The target is the S4 domain-containing protein YaaA from the Terrabacteria group: MQIVKIDTPYITLGQLLKVLDVIQTGGQAKWFLAEHVVKVNGEEEDRRGRKIYPQDIVEIDGLEPVRVVAD

The starting antibody Fv, numbered sequentially along each chain, is: VH: QVQLVQSGAEVKKPGSSVKVSCKASGGTFTDYDIHWVRQAPGQGLEWMGGISTSEGDADYNQRFKGRVTITADESTSTAYMELSSLRSEDTAVYYCARERSTDDEIGIFAYWGQGTLVTVSS VL: DIVMTQTPLSLSVTPGQPASISCRSSQSFLGKDGGRNLHWYLQKPGQSPQLLIYFISNRFSGVPDRFSGSGSGTDFTLKISRVEAEDVGVYYCMQGSPYGYTFGQGTKLEIK

The two are predicted to dock like this:
Amino acid sequence: MQIVKIDTPYITLGQLLKVLDVIQTGGQAKWFLAEHVVKVNGEEEDRRGRKIYPQDIVEIDGLEPVRVVAD
Amino acid sequence: QVQLVQSGAEVKKPGSSVKVSCKASGGTFTDYDIHWVRQAPGQGLEWMGGISTSEGDADYNQRFKGRVTITADESTSTAYMELSSLRSEDTAVYYCARERSTDDEIGIFAYWGQGTLVTVSS
Amino acid sequence: DIVMTQTPLSLSVTPGQPASISCRSSQSFLGKDGGRNLHWYLQKPGQSPQLLIYFISNRFSGVPDRFSGSGSGTDFTLKISRVEAEDVGVYYCMQGSPYGYTFGQGTKLEIK
Repeated sequence: MQIVKIDTPYITLGQLLKVLDVIQTGGQAKWFLAEHVVKVNGEEEDRRGRKIYPQDIVEIDGLEPVRVVAD
Repeated sequence: QVQLVQSGAEVKKPGSSVKVSCKASGGTFTDYDIHWVRQAPGQGLEWMGGISTSEGDADYNQRFKGRVTITADESTSTAYMELSSLRSEDTAVYYCARERSTDDEIGIFAYWGQGTLVTVSS
Repeated sequence: DIVMTQTPLSLSVTPGQPASISCRSSQSFLGKDGGRNLHWYLQKPGQSPQLLIYFISNRFSGVPDRFSGSGSGTDFTLKISRVEAEDVGVYYCMQGSPYGYTFGQGTKLEIK
């Protein structure tokens, strides 16, 4: 379980993908989500604008699961 | 009904900057990316860059590196393209285009603005 | 950098005759659908570009069925089964990828 700390009320899925260094920009996030299965709390998500809150778990195929936590 | 309305034509001197606006209506602004495409007189279409309206960051064609800044203002549903250090070869019509960037419909420029002529002359 | 090469760059067609425009990419975008992010636009005289065909072969809303697209990998074709006067303009292919968007040079279609 990889931990990502945020100092805001949430981050978007696109922002999380940038933090995880799998993409460089929000424009790249749409291509990533079109090619990879991503789940937020067990449900598939293809929207880069999806809000990710503290305690949410994000699963990205090929990567260790990620838990977002408040800093 | 989706519409993109651009600011009016401009005449600029070499070395100056221009900022073109593109106001979007219809749909949810953050569901679509806004792209800028230019067309020099008698020439083809050239992608300049685009902005993620949900993330606020932009991607640029390397050919314009350092001269183009693309921004968006969600509160007014407006995107902007600023081109600096203008040269005569930047004389062109500048279009904005709207891309649906969710689900399996990415990459499609379905709606275009009317174009903004920018003339760079001394 | 992806380069999109269209052929021919210009064509002149008698009304009612077919037309065919080729678009070749220097590199295939290898997404899960084998590079389907290829689209066709028409720019009529004095107008903005308008979408004709998306994802290789799907006609956009309002586009007549005389327009069809095909292809795969790096080679794509737009066909007009019977050219009409309103079809004049410049046709562009465009490929989308994580690295940006690249247009072909354009193909000018005229009525002779």

All structures and outcomes described here are computed predictions, not laboratory measurements.

Problem 1. What happens with glutamate in place of heavy Ser54, arginine in place of heavy Thr102 and valine in place of light Asp33?

Solution. Predicted binding is stronger, and this variant becomes the parent. Three positions that had little or no contact now engage. Heavy Glu54 hydrogen-bonds to target Thr12 and lies against Gln15, heavy Arg102 meets target Gly49, and light Val33 rests on target Ala34, a natural nonpolar pairing. Any of these may contribute.

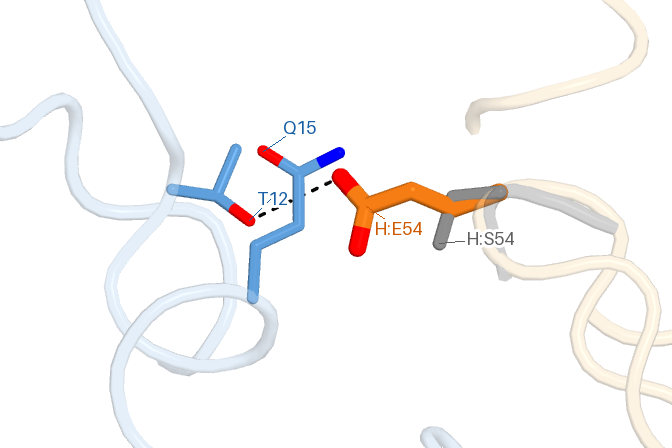
Glutamate in place of heavy Ser54 is shown near target Thr12 and Gln15, with the old side chain gray, the new one orange and target residues blue. Throughout, dashed lines are the polar contacts of just the one model drawn; the text goes by what most predictions agree on, which may be fewer bonds.

Problem 2. How does the parent fare with histidine in place of heavy Asp57, leucine in place of heavy Asp103 and alanine in place of heavy Glu105?

Solution. The variant ranks lower. Heavy Asp57 forms a salt bridge with target Lys18 and a hydrogen bond to the Gly26 backbone, whereas histidine merely leans on that glycine. Heavy Leu103 gives up contacts with target Arg47 and Gly49, and the pose shifts. Removing heavy Glu105's charge near target Asp46 apparently cannot compensate.

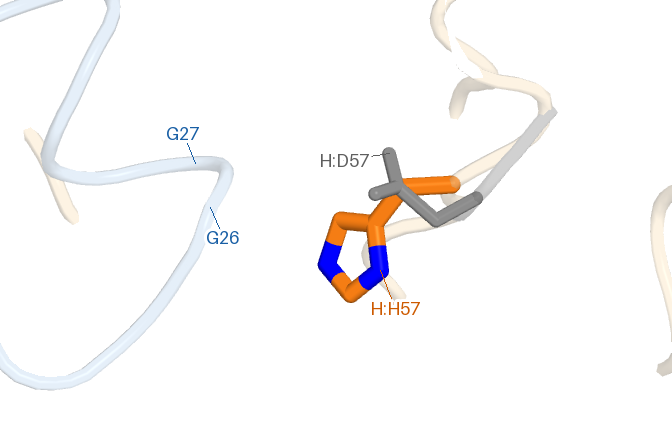
Histidine in place of heavy Asp57 appears beside target Gly26 and Gly27.

Problem 3. What about tryptophan in place of heavy Arg102, tyrosine in place of light Gly96 and lysine in place of light Tyr101?

Solution. The combination is computed to be unfavorable. Heavy Trp102 reaches target Arg47 and light Tyr96 reaches target Trp31, while light position 101 has no steady contact either way. However, the antibody shifts and heavy Glu54 leaves target Thr12 and Gln15, so the added bulk may disturb the fit.

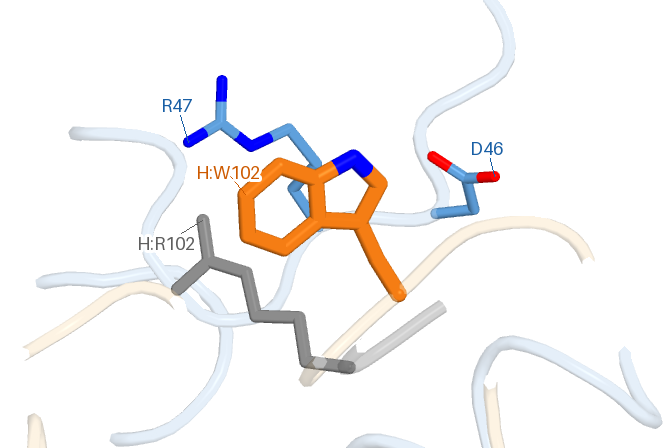
Tryptophan in place of heavy Arg102 is drawn with target Asp46 and Arg47.

Problem 4. What follows from histidine in place of heavy Asp57, tyrosine in place of heavy Ala58 and tyrosine in place of light Ser97?

Solution. Predicted binding is much weaker. No reliable pose emerges, so only the old contacts offer clues. The swaps remove heavy Asp57's charge from target Lys18 and may disturb light Ser97's backbone hydrogen bond to target Trp31. Heavy Ala58 only grazes the target.

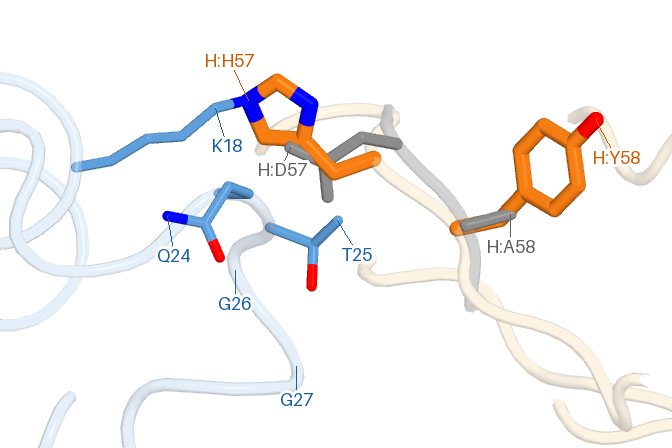
Histidine in place of heavy Asp57 and tyrosine in place of heavy Ala58 appear with target Lys18, Thr25 and Gly26.

Problem 5. What is the effect of serine in place of heavy Arg102, leucine in place of light Lys32 and alanine in place of light Gly96?

Solution. The swaps are predicted to be tolerated, ranking about level, and the parent stays. Heavy Ser102 loses contact with target Gly49, and light Leu32 with target Leu33 and Ala34. Light Ala96 and Val33 now touch target Trp31, perhaps balancing those losses.

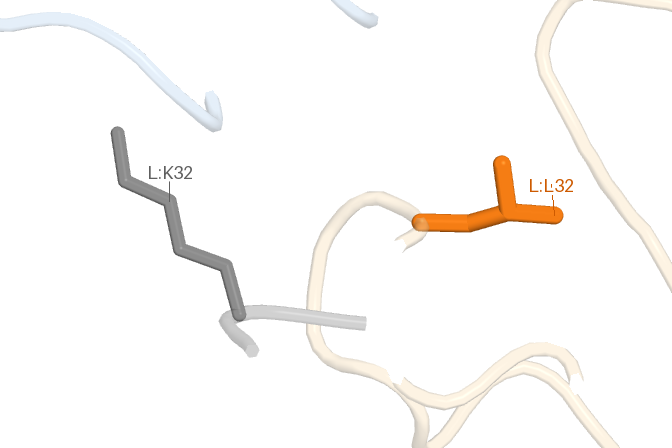
Leucine in place of light Lys32 is shown, with no target residue near enough to draw.

Problem 6. How does a variant rank with isoleucine in place of heavy Asp57, serine in place of heavy Arg102 and tryptophan in place of light Ser97?

Solution. It ranks far lower and cannot be placed with confidence. Heavy Ser102 also occurs in the tolerated fifth variant, so suspicion falls on the other swaps. Isoleucine cannot pair with target Lys18, and tryptophan may crowd target Trp31.

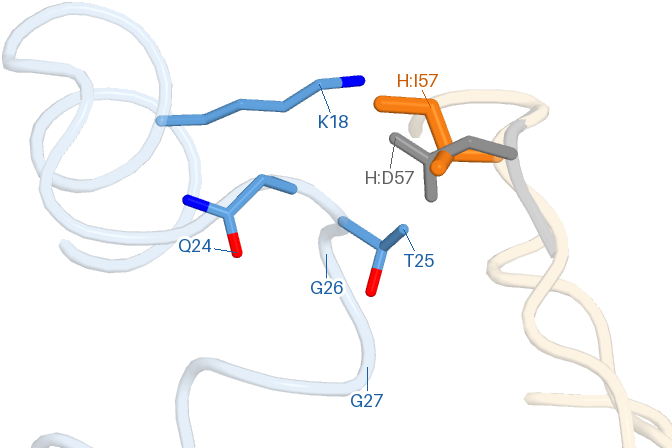
Isoleucine in place of heavy Asp57 is seen with target Lys18, Thr25 and Gly26.

Problem 7. What comes of asparagine in place of both heavy Ser52 and heavy Asp57, with alanine in place of light Ser97?

Solution. These swaps are predicted to be severely damaging. In the parent, both heavy residues contact target Gly26. Asparagine is larger than serine and lacks aspartate's charge, so crowding or a lost salt bridge is plausible, though without a dependable pose no swap can be singled out.

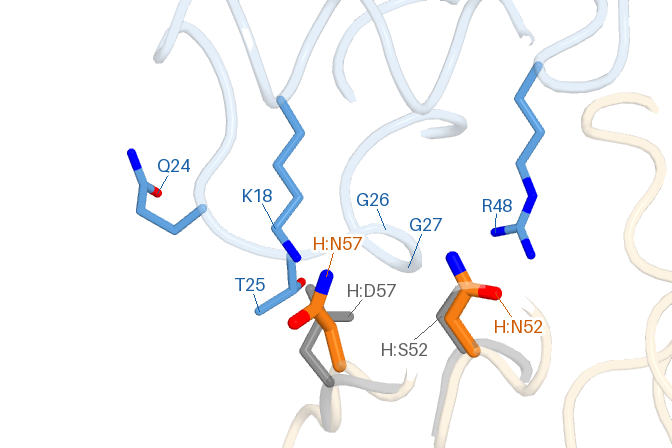
Asparagines in place of heavy Ser52 and Asp57 appear with target Lys18, Gly26 and Arg48.

Problem 8. What happens with glutamine in place of heavy Glu55, valine in place of heavy Ala58 and asparagine in place of heavy Asp59?

Solution. Predicted binding is weaker. Heavy Gln55 loses the salt bridge to target Lys18 and the hydrogen bond to Gln15. Heavy Asn59 releases target Thr25, and heavy position 58 remains marginal. Since the amides roughly preserve shape, the missing negative charges probably matter.

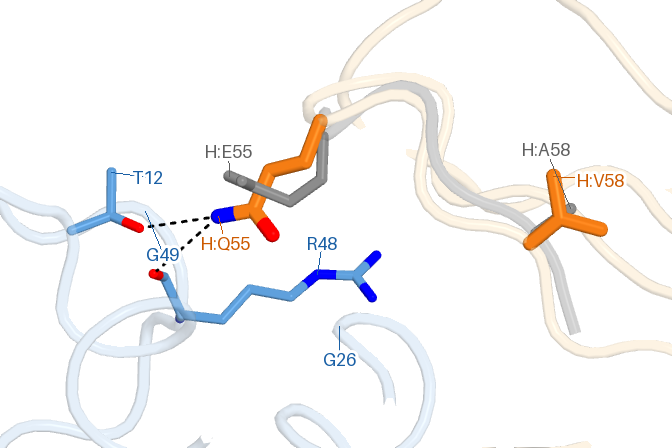
Glutamine in place of heavy Glu55 and valine in place of heavy Ala58 are drawn with target Thr12 and Gly26.

Problem 9. What about threonine in place of heavy Asp59, glutamate in place of light Gly96 and lysine in place of light Tyr101?

Solution. The set is computed to be highly unfavorable, and its pose is uncertain. Heavy Asp59's hydrogen bond to target Thr25 may be lost, and the new light-chain charges may sit poorly near target Trp31's largely nonpolar ring.

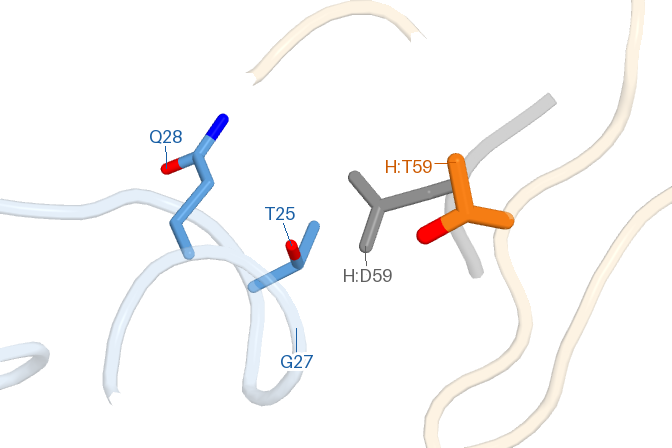
Threonine in place of heavy Asp59 appears with target Thr25, Gly27 and Gln28.

Problem 10. How does the parent fare with aspartate in place of heavy Glu54, leucine in place of heavy Arg102 and glycine in place of heavy Asp103?

Solution. Predicted binding is much stronger, making this the new parent. Heavy Asp54 trades contacts with target Thr12 and Gln15 for a salt bridge with Arg48. Heavy position 102 moves from target Gly49 to Asp46 and Arg47, where leucine offers packing without charge. Heavy Gly103 drops the aspartate's contacts, and heavy Glu105 no longer sits close to the like-charged target Asp46. Better charge matching may explain the joint gain.

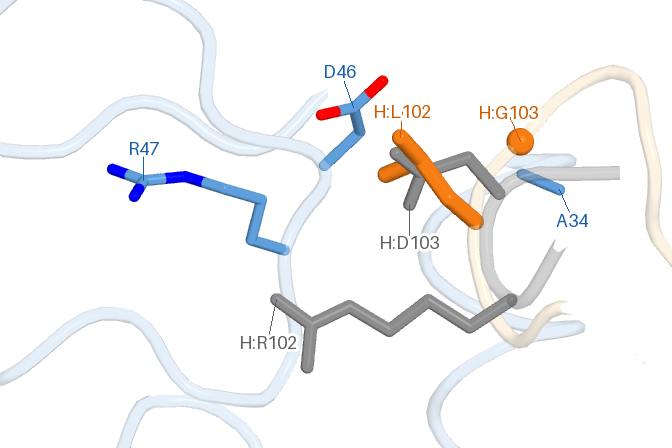
Leucine in place of heavy Arg102 and glycine in place of heavy Asp103 appear with target Ala34, Asp46 and Arg47.

Problem 11. What follows from glycine in place of heavy Glu55, isoleucine in place of heavy Ala58 and tryptophan in place of heavy Asp59?

Solution. The swaps are predicted to destabilize the complex greatly. Heavy Gly55 abandons target Thr12 and Lys18, and heavy Ile58 finds no steady partner. Heavy Trp59 covers target Gly26, Gly27 and Lys30 but forfeits the hydrogen bond to Thr25, while heavy Asp57 loses its bond to target Gly26. Packing seems a poor substitute for these polar links.

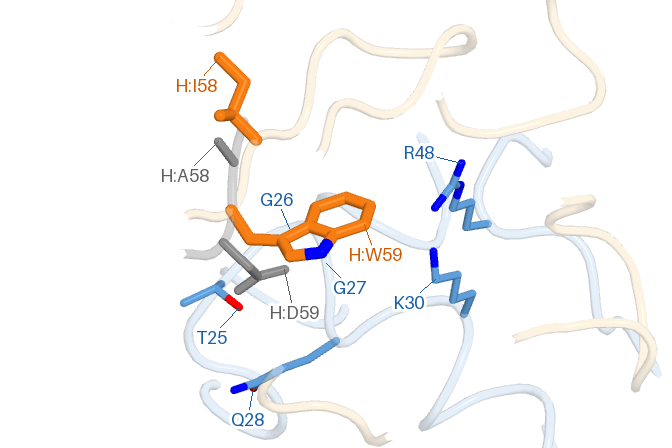
Tryptophan in place of heavy Asp59 and isoleucine in place of heavy Ala58 are shown with target Thr25, Gly26 and Lys30.

Problem 12. What is the effect of alanine in place of heavy Thr53, arginine in place of heavy Ser101 and isoleucine in place of light Tyr101?

Solution. The variant ranks far lower, with no trustworthy pose. In this parent, light Tyr101 hydrogen-bonds to target Lys30 and Trp31, which isoleucine's side chain cannot do. Heavy Thr53 and Ser101 only brush target Arg48, but an arginine there could be repelled.

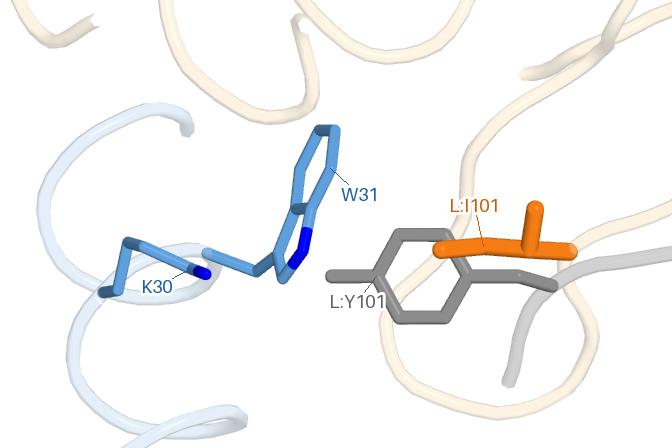
Isoleucine in place of light Tyr101 is drawn beside target Lys30 and Trp31.

Problem 13. What does arginine do in place of each of heavy Asp57, heavy Ser101 and light Gly34?

Solution. Predicted binding is far weaker. Heavy Arg57 puts a positive charge beside target Lys18, formerly a salt-bridge partner, and heavy Arg101 does likewise beside target Arg48. Light Arg34 keeps its backbone bond to target Glu35 and adds contact with Trp31, so heavy-chain repulsion is the likelier cause.

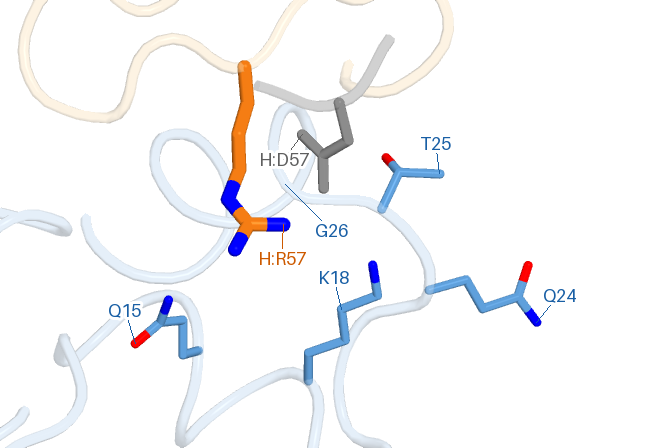
Arginine in place of heavy Asp57 appears with target Gln15, Lys18 and Thr25.

Problem 14. What comes of aspartate in place of heavy Ser52, glutamate in place of light Lys32 and alanine in place of light Gly96?

Solution. Together they are predicted to be very damaging. Heavy Asp52 turns a hydrogen bond with target Arg48 into a salt bridge, but heavy Asp54 loses its own bridge there, as does heavy Glu55 with target Lys18. Light Glu32 retains its backbone bond to target Glu35, and light Ala96 touches target Trp31. The extra heavy-chain acid may compete with its neighbors.

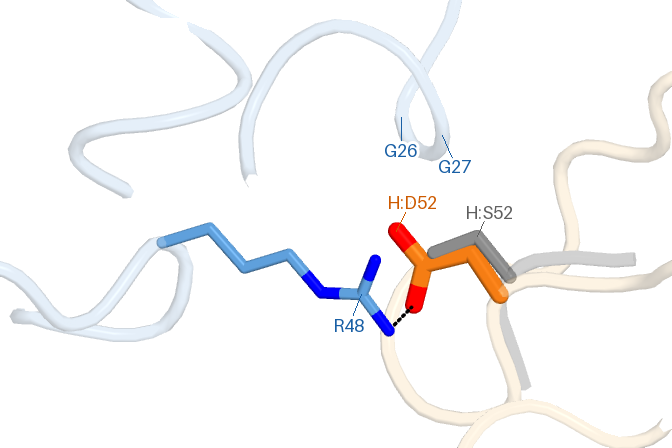
Aspartate in place of heavy Ser52 is seen with target Gly26, Gly27 and Arg48.

Problem 15. How does a variant rank with tryptophan in place of heavy Ser101, threonine in place of heavy Gly103 and leucine in place of heavy Ile106?

Solution. It ranks about the same, and the parent stays. Heavy Trp101 spreads over target Lys30, Arg47 and Arg48, heavy Thr103 hydrogen-bonds to target Asp46, and heavy Leu106 preserves contact with target Lys30 and Trp31. Possibly offsetting this, heavy Ser52 loses its bond to target Arg48 and heavy Leu102 leaves target Asp46.

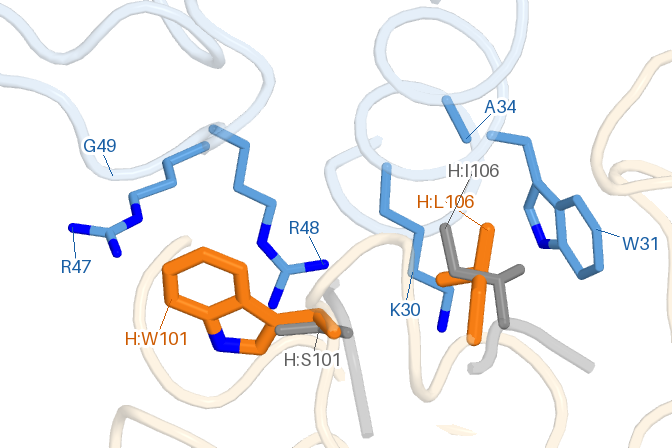
Leucine in place of heavy Ile106 and tryptophan in place of heavy Ser101 appear with target Lys30, Trp31 and Arg48.

The best design carries the swaps of variants 1 and 10 and ranks far above the start, with a moderately confident predicted interface: VH: QVQLVQSGAEVKKPGSSVKVSCKASGGTFTDYDIHWVRQAPGQGLEWMGGISTDEGDADYNQRFKGRVTITADESTSTAYMELSSLRSEDTAVYYCARERSLGDEIGIFAYWGQGTLVTVSS VL: DIVMTQTPLSLSVTPGQPASISCRSSQSFLGKVGGRNLHWYLQKPGQSPQLLIYFISNRFSGVPDRFSGSGSGTDFTLKISRVEAEDVGVYYCMQGSPYGYTFGQGTKLEIK

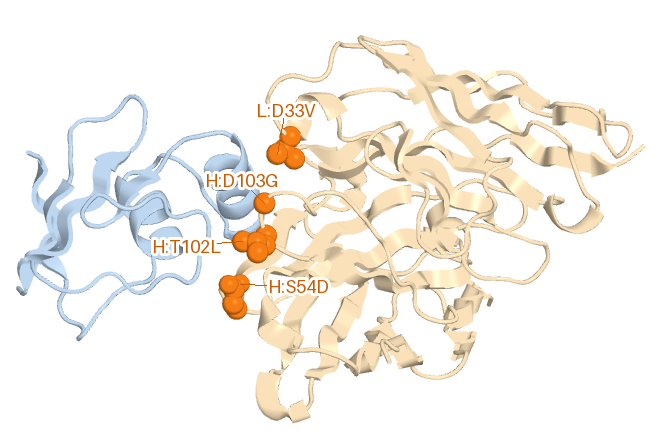
The whole complex shows the target in pale blue, the binder in pale orange and side chains that differ from the start as orange spheres.

The predictions favor well-placed acids facing this target's basic residues: heavy Glu55 and Asp57 for target Lys18, heavy Asp33 and Glu99 for target Lys30, and heavy Asp33 and Asp54 for target Arg48. Target Thr25 and Gly26 suit the short polar side chains of heavy Ser52, Asp57 and Asp59. Target Trp31 is enclosed by nonpolar and aromatic surfaces from heavy Ile106 and light Pro98 and Tyr101, with a backbone bond from light Ser97. Heavy Leu102, heavy Gly103 and light Val33 belong to the favored combinations, though no swap is tested alone.

The predictions argue against removing the acids at heavy 55, 57 and 59, adding one at heavy 52, or replacing light Ser97 or Tyr101. At heavy 101, bulk appears acceptable, but positive charge is best avoided.